Designing a minibinder for a Streptomyces SMI1/KNR4 family protein

The site on this SMI1/KNR4 family protein from Streptomyces poses a mixed chemical problem. An exposed strand edge offers backbone hydrogen bonds, with hydrophobic side chains beside it, while neighbouring loops carry charges of both signs. A binder must cover the greasy patches and also give the polar groups partners good enough to replace water.

Target sequence: MWWKRRQDESPAIPLPTQGRPAAWDEPGLLTAKQRVRAVVDAITDGTTARADQLQRLPADVVMAVERDQPAPMADAYRAFLSLIGGGAGRFMQGEDVYHPRVLGLGTAAHELLEENESPFRFEPTDRVFSMHQGYQFEFMRGTGPDPEVWSYSEGEHADVPVRSYASFTDWLRTTAEAEMPAWKRHVETVREEINADGSIRLHW

Starting binder, 77 residues: GLRELADELVEAIRRGVPVRELDAILRKYGAAPPPGASTLVVNDDLARELVIIYLSRPDDETYRRRLLEVAERIRRR

Predicted complex (target, then binder):
């Protein structure tokens, strides 16, 4: 039993500014909570967020988010809510991912799929945790401490969500890397399509 | 809407805010993708131009200049 549960006792492992820490890729070396803490530490760089901008949710509010959807709440997601569930400076500013806007996302995602006539149906362990402007949402699937993430984008993949990240903490880390100034990705080409309603979908 | 985005961008650029605050303004109004996304829907050609500027990752001076130019076009319409 090489990796016992030690998340209450283990120090946070900071993410390097230009890449993931070596410990991130080692199976079982970081718990779900430690992975979340590592990302929070990395974004607390004075630019993306200052330490005094981290908005923790109290336990009763985390419970309210948990009860808002029937799926079990993963350890990683509970840690996220407990550490920055109310916001973290500029990190994911404007996204429906923080309390209170995260409430109701399960219903919103169901309604969006219905409006788009998607054949997809949620499983009992699916928990919607992020939405962008009513066109895109993410949900986690499974009962583990750090479950896989699925993504839906209106008009993509015949309006069926696809698996997009191996874990919630991989989604969170990738999100942080995309927002931090030192890690902003370079897009070489953008494709566009005109939807039937006249809107423009950009792809990259 | 789009007019409010343009007004906020012009004010922020004129105040000389860091580029990361311009990114936050764009995201607030849906003119920048959510983190990790590979698609975005916009309803206006000028919003499309803002997204393209965001994705192109120019140097800070060019970024401010290009965003300001589009924001002023939005305000003039």
């Amino acid at each position: 039993m090489w990796w016992k549960r030690r998340q209450d006792e283990s120090p946070a492992i900071p993410l390097p500014t230009q890449g993931r820490p070596a410990a991130w890729d080692e199976p079982g070396l970081l718990t779900a909570k430690q992975r979340v803490r590592a990302v929070v530490d990395a974004i607390t760089d004075g630019t993306t967020a200052r330490a005094d901008q981290l908005q923790r949710l109290p336990a009763d509010v985390v419970m309210a988010v948990e009860r808002d959807q029937p799926a079990p709440m993963a350890d990683a997601y509970r840690a996220f809510l407990s550490l920055i569930g109310g916001g973290a400076g500029r990190f994911m500013q404007g996204e429906d991912v923080y309390h209170p806007r995260v409430l109701g996302l399960g219903t919103a995602a169901h309604e969006l799929l219905e409006e788009n006539e998607s054949p997809f149906r949620f499983e009992p362990t699916d928990r919607v945790f992020s939405m962008h402007q009513g066109y895109q949402f993410e949900f986690m699937r499974g009962t583990g401490p750090d479950p896989e993430v699925w993504s839906y984008s209106e008009g993509e993949h015949a309006d069926v969500p696809v698996r997009s990240y191996a874990s919630f903490t991989d989604w969170l880390r990738t999100t942080a890397e995309a927002e931090m100034p030192a890690w902003k990705r370079h897009v070489e080409t953008v494709r566009e399509e005109i939807n039937a309603d006249g809107s423009i979908r950009l792809h990259w | 809407g789009l007019r409010e985005l343009a007004d906020e961008l012009v004010e922020a650029i004129r105040r000389g805010v860091p580029v990361r605050e311009l990114d936050a303004i764009l995201r607030k109004y849906g003119a920048a993708p959510p983190p990790g996304a590979s698609t975005l829907v916009v309803n206006d050609d000028l919003a499309r131009e803002l997204v393209i500027i965001y994705l192109s990752r120019p140097d800070d001076e060019t970024y401010r200049r290009r965003l300001l130019e589009v924001a002023e076009r939005i305000r003039r319409r």

All structures here are predicted, and every verdict on binding is computed from them rather than measured.

At the start, binder residues 38 to 42 pair with the target's strand from Ile200 to Trp204. The binder's third helix lies alongside, its Arg48 forming a salt bridge with the target's Glu192. Each mutant is made from, and compared with, the best design so far, which we call the incumbent.

The first mutant has lysine in place of Arg27, serine in place of Val41, alanine in place of Val51 and glutamine in place of Arg57. My guess from the modelling is that these swaps greatly strengthen binding. In the second helix, Arg27 has no steady contact, whereas Lys27 forms a salt bridge with the target's Glu95, hydrogen bonds to its Gln93 backbone and rests against its Gly94 and His132. On the strand, Ser41 trades packing on the target's Arg201 for a hydrogen bond to its Asn195. Ala51 loses most of the valine's contact with the target's Leu202. Gln57 removes a like charge beside the target's Lys184 and hydrogen bonds to its Glu179 backbone.

The pose also shifts, bringing the binder's Val19 and Asp23 onto the target's Arg90, and Pro35 onto its Glu95. Better charge pairing plausibly helps, though this mutant alone cannot divide the credit. It becomes the incumbent, with all four swaps.

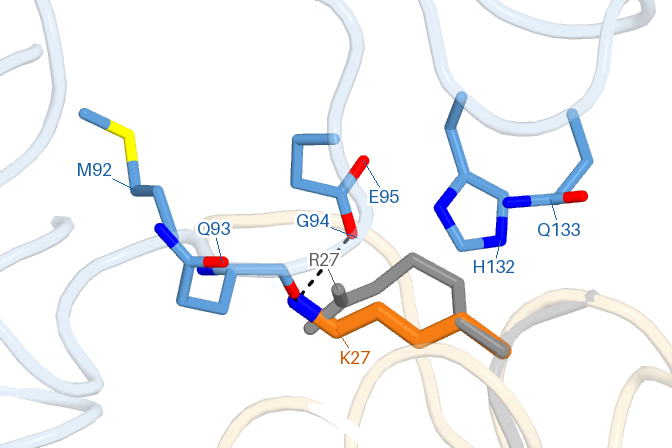
Lysine in place of Arg27 near the target's Gln93, Glu95 and His132, with the old binder laid onto the new pose, the old side chain gray, the new one orange and target residues blue. Dashes in these pictures mark polar contacts in a single prediction; only those that persist from model to model count as bonds in the text.

Next come serine in place of Asp23, glutamine in place of Lys27, alanine in place of Leu40 and tryptophan in place of Tyr63. As a variant of the incumbent, this is predicted to be a far weaker binder. It has no reliable placement, so we must reason from the old contacts. Neutral side chains cannot keep the salt bridges to the target's Arg90 and Glu95, and alanine offers its Trp204 less surface than leucine.

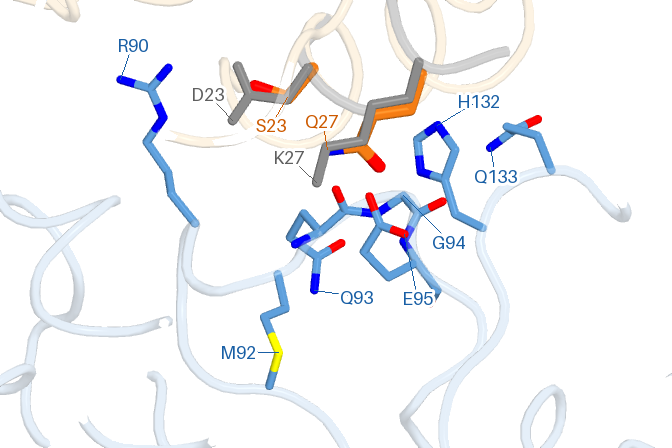
Glutamine in place of Lys27 and serine in place of Asp23, overlaid on the earlier pose near the target's Arg90 and Glu95.

Now take serine in place of Arg20, in the second helix. Checked in silico, it looks like a binder upgrade. Both side chains lie against the target's Arg90 and Gln93, so the contacts alone do not explain the gain. Removing a bulky positive group from beside a target arginine may relieve repulsion. Ser20 is carried forward in the new incumbent.

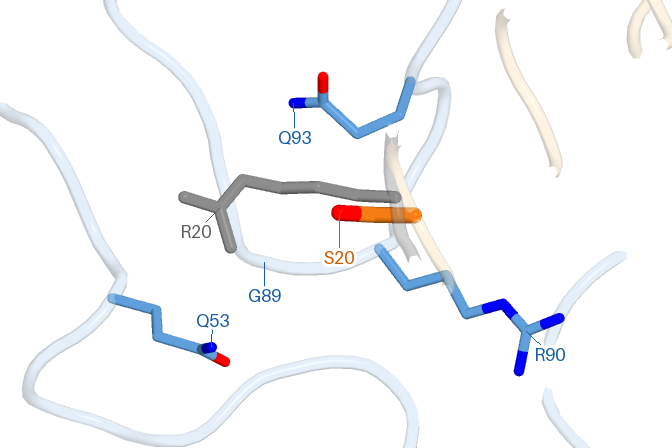
Serine in place of Arg20, with the target's Gly89, Arg90 and Gln93.

After methionine goes in place of Tyr63, the binder is expected to show a large loss in affinity. Either residue, in the fourth helix, only grazes the target's Arg90, leaving the loss unexplained. The tyrosine may support the binder's own fold. It stays.

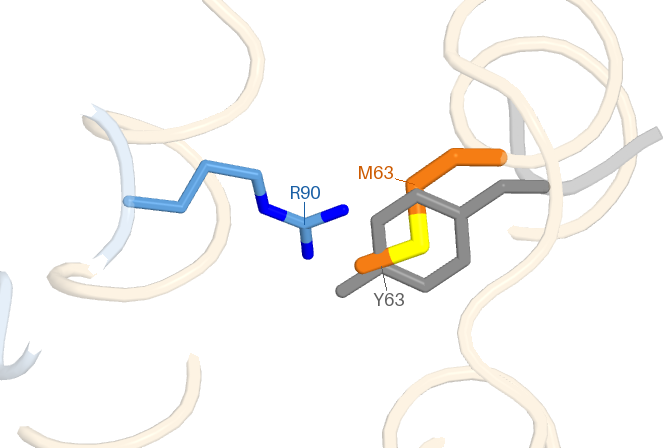
Methionine in place of Tyr63, with the target's Arg90.

With arginine in place of Val19, serine in place of Pro35, aspartate in place of Asn43 and alanine in place of Asp45, predicted binding weakens sharply. No dependable complex emerges. Val19 rests on the target's Arg90, where another arginine could be repelled, and Pro35 is a rigid loop residue lying against the target's Glu95 and Thr175. The other two positions make only glancing contact.

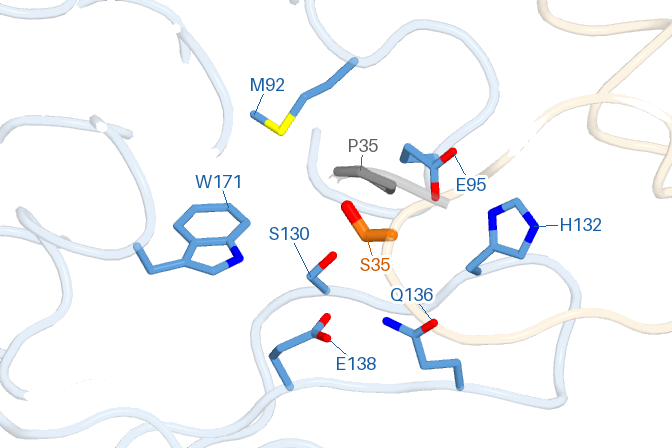
Serine in place of Pro35, overlaid on the earlier pose near the target's Glu95, His132 and Gln136.

Consider arginine in place of both Pro35 and Ser38, valine in place of Ile52 and phenylalanine in place of Leu55. In silico, this mutant's affinity falls far below the incumbent's. Yet much of it looks attractive. Arg35 makes salt bridges with the target's Glu95 and Glu138, Arg38 keeps the backbone bond to its Trp204, and Phe55 adds contact with its Ala182. Against that, Val52 loses a faint contact, Val19 and Ser20 leave the target's Arg90, and Pro34 leaves its Gln136. Local gains may come at the expense of the overall fit, and the incumbent stands.

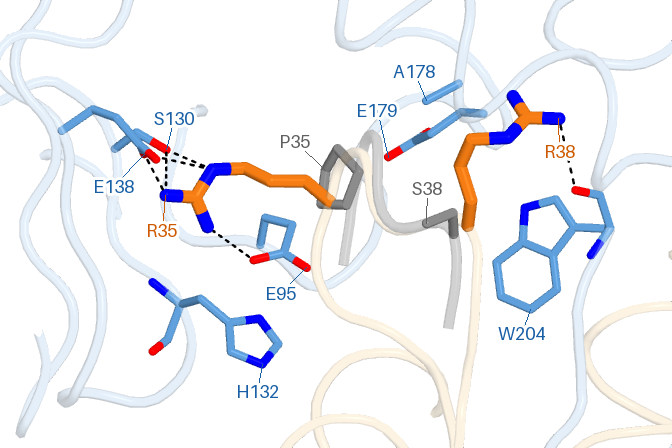
Arginine in place of Pro35 and Ser38, with the target's Glu95, Glu138, Ala178 and Trp204.

The next mutant has glutamine in place of Val19, isoleucine in place of Lys27, and phenylalanine in place of both Val42 and Asp45. My guess, on the computed evidence, is that binding weakens greatly. The model cannot settle on a pose. Isoleucine has no charge to offer the target's Glu95, and a ring at position 42 might disturb backbone pairing with its Ile200.

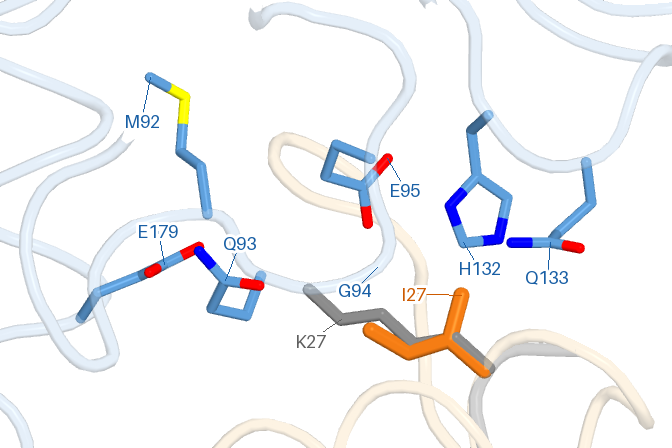
Isoleucine in place of Lys27, overlaid on the earlier pose near the target's Gly94, Glu95 and His132.

Now put tryptophan in place of Ser20 and Ser38, asparagine in place of Pro33 and tyrosine in place of Ala37. As a variant of the incumbent, this is a much weaker binder by prediction, and its position is uncertain. Pro33 packs against the target's Trp204, while Ala37 and Ser38 hydrogen bond to it through their backbones. Large rings may crowd this close approach.

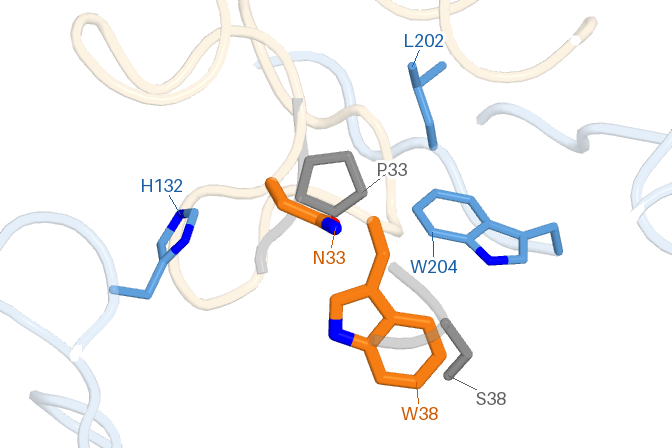
Tryptophan in place of Ser38 and asparagine in place of Pro33, overlaid on the earlier pose near the target's Leu202 and Trp204.

Then comes lysine in place of Asn43, in the loop after the binder's strand. Checked in silico, it looks like a severe downgrade, with no trustworthy pose. Asn43 merely brushes the target's Ser199, so its contacts give no explanation. Asparagine often stabilizes turns and may do so here.

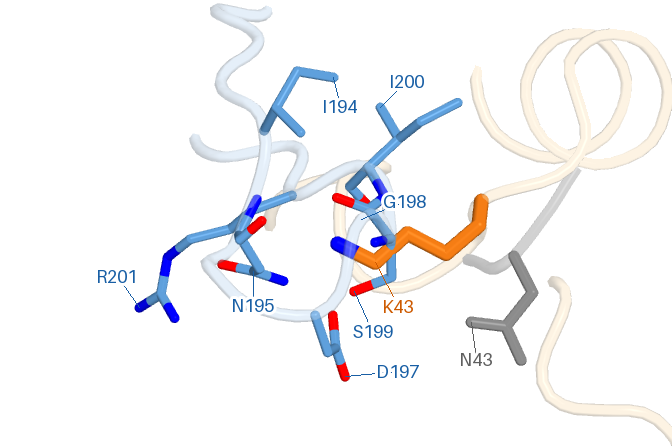
Lysine in place of Asn43, overlaid on the earlier pose near the target's Asn195, Ser199 and Ile200.

After leucine goes in place of Lys28, in the second helix, the binder is expected to lose much of its affinity. The docking becomes uncertain, although Lys28 has only a slight contact with the target's Gln133. The contacts do not account for so large an effect.

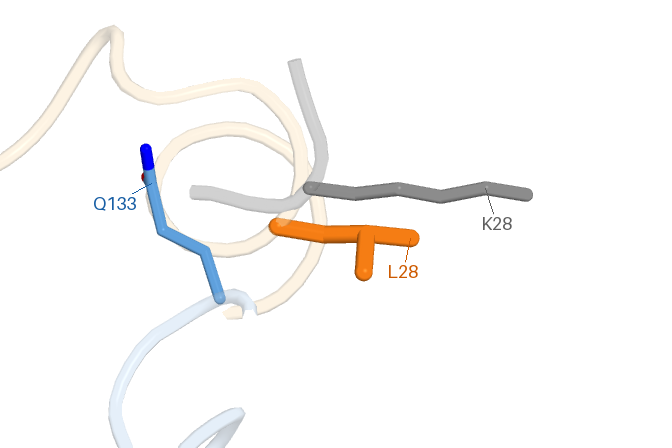
Leucine in place of Lys28, with the target's Gln133.

With phenylalanine in place of Lys27, methionine in place of Ser38, lysine in place of Arg48 and tyrosine in place of Leu55, modelled binding weakens greatly. No firm pose results. Phenylalanine cannot pair with the target's Glu95. Lys48 keeps the charge but may not match arginine's reach across the target's Glu192, Ile200 and Leu202, and Tyr55 brings a hydroxyl toward its hydrophobic Val190 and Trp204.

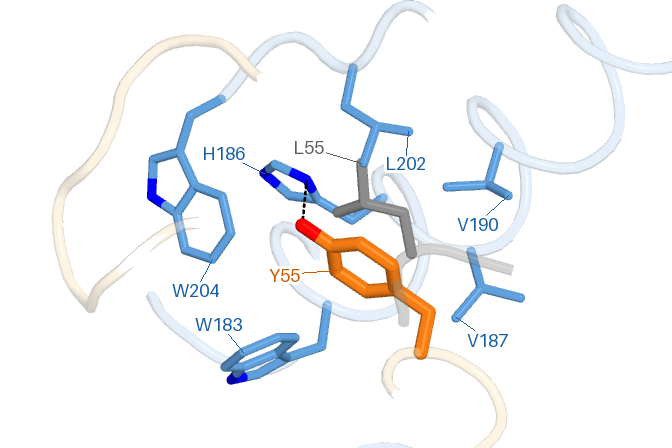
Tyrosine in place of Leu55, with the target's Val187, Val190, Leu202 and Trp204.

Another mutant has histidine in place of Pro34, methionine in place of Ser38 and Asp44, and tryptophan in place of Ile52. In silico, its affinity drops steeply, and its placement is unresolved. Pro34 sits against the target's His132 and Gln136, so replacing it may loosen the loop. Ile52 is only lightly engaged with the target's Glu192 and Leu202, but that need not mean there is room for tryptophan.

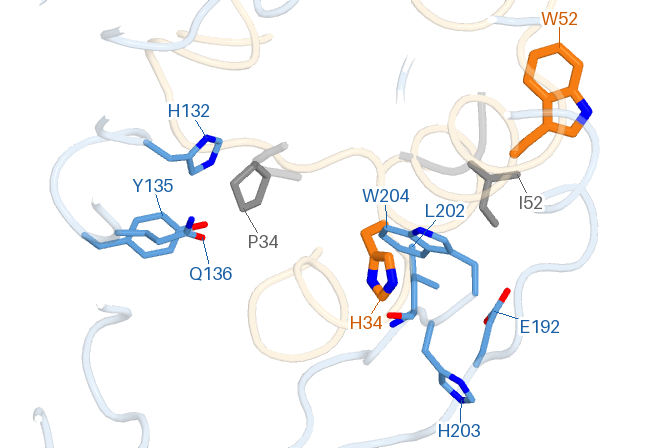
Histidine in place of Pro34 and tryptophan in place of Ile52, overlaid on the earlier pose near the target's His132, Gln136, Glu192 and Leu202.

Take tyrosine in place of Pro35, leucine in place of Ser38, isoleucine in place of Thr39 and tryptophan in place of Tyr63. My guess from the prediction is that they weaken binding badly. No convincing complex forms. Thr39 hydrogen bonds to the target's Arg201 and to its Leu202 backbone, and isoleucine, though similarly branched, lacks the hydroxyl. The other swaps could contribute too.

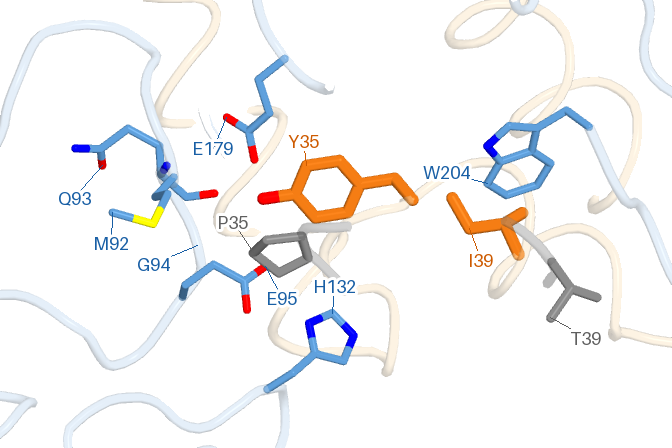
Tyrosine in place of Pro35 and isoleucine in place of Thr39, overlaid on the earlier pose near the target's Glu95, His132 and Trp204.

Next are arginine in place of Lys27, asparagine in place of Gly30, phenylalanine in place of Leu40 and serine in place of Gln57. As a variant of the incumbent, this is computed to bind far more weakly, without a settled pose. Gly30 has no steady contact, but the other swaps alter residues lying against the target's Glu95, Trp204 and Lys184 respectively. Any of them could be responsible.

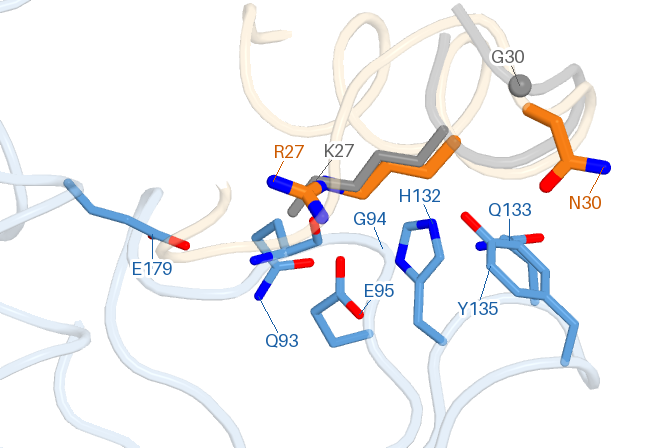
Arginine in place of Lys27 and asparagine in place of Gly30, overlaid on the earlier pose near the target's Glu95, His132 and Gln133.

Consider lysine in place of Ser20, arginine in place of Lys27, serine in place of Gly36 and glutamate in place of Asn43. Checked in silico, the set looks like a major downgrade, and the pose is unreliable. Lys20 would restore a positive charge beside the target's Arg90. Gly36 and Asn43 hardly meet the target but may shape their loops.

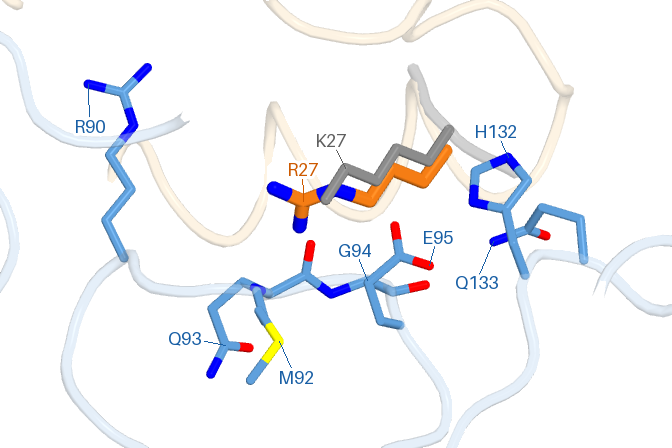
Arginine in place of Lys27, overlaid on the earlier pose near the target's Arg90, Gln93 and Glu95.

After arginine alone goes in place of Lys27, the binder is expected to show a large loss in affinity. The model no longer places it with confidence, even though the charge is preserved. Lysine's compact amino group presumably fits among the target's Gln93 backbone, Glu95 and His132 in a way that arginine's broad, flat tip cannot. This agrees with Arg27's lack of steady contact at the start, and this swap could by itself account for the previous two outcomes.

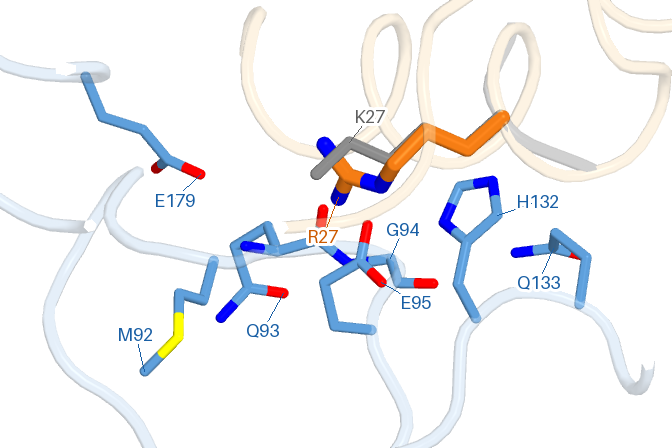
Arginine in place of Lys27, overlaid on the earlier pose near the target's Gln93, Gly94, Glu95 and His132.

With tryptophan in place of Thr39, on the binder's strand, predicted binding weakens drastically. Again no pose can be trusted. Threonine's hydrogen bonds to the target's Arg201 and Leu202 backbone probably depend on its small, hydroxyl-bearing side chain, which neither tryptophan nor the earlier isoleucine can imitate.

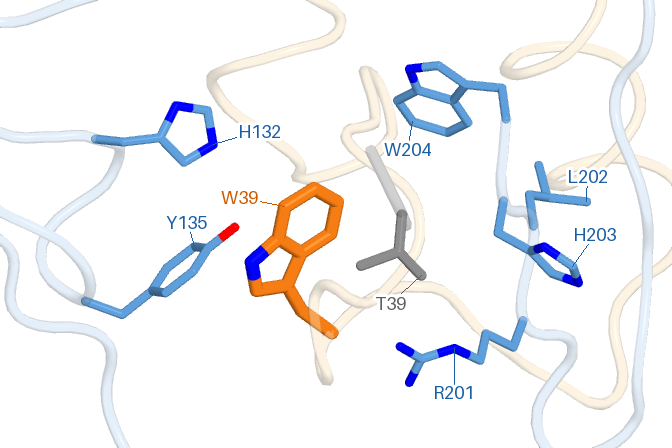
Tryptophan in place of Thr39, overlaid on the earlier pose near the target's Arg201, Leu202 and His203.

The best design overall is therefore the third mutant, carrying Ser20, Lys27, Ser41, Ala51 and Gln57. Its interface is modelled with confidence, and it is predicted to bind far better than the start.

Final binder: GLRELADELVEAIRRGVPVSELDAILKKYGAAPPPGASTLSVNDDLARELAIIYLSQPDDETYRRRLLEVAERIRRR

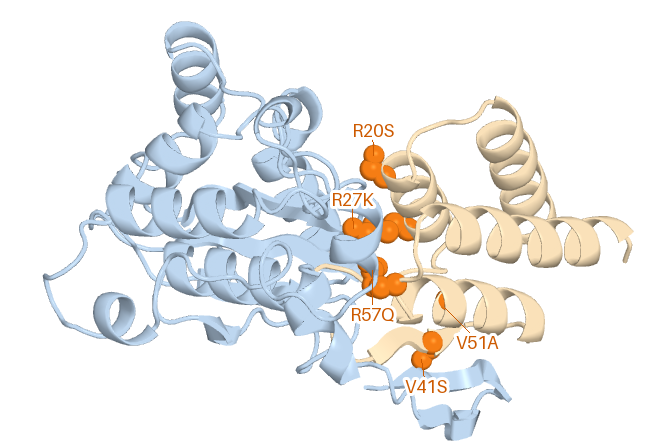
The final complex, with the target pale blue, the binder pale orange and the side chains that differ from the start as orange spheres.

The predictions favor a binder that pairs its strand with the target's Ile200 to Trp204, with threonine at position 39 for hydrogen bonding. In the favored design, Pro33, Leu40 and Leu55 cover the target's Trp204, Ser41 meets its Asn195, Arg48 pairs with its Glu192, and neutral Gln57 lies by its Lys184, though none of these is tested alone. On the second helix, the predictions favor lysine specifically at position 27, facing the target's Glu95, and a small neutral residue at 20, beside the salt bridge from Asp23 to the target's Arg90.

They argue against positive charge near the target's Arg90 and, less certainly because the swaps come in groups, against adding bulk or removing prolines in the binder's loop from 33 to 38. They also favor keeping the binder's Lys28, Asn43 and Tyr63, where slight contact with the target does not make a residue safe to change.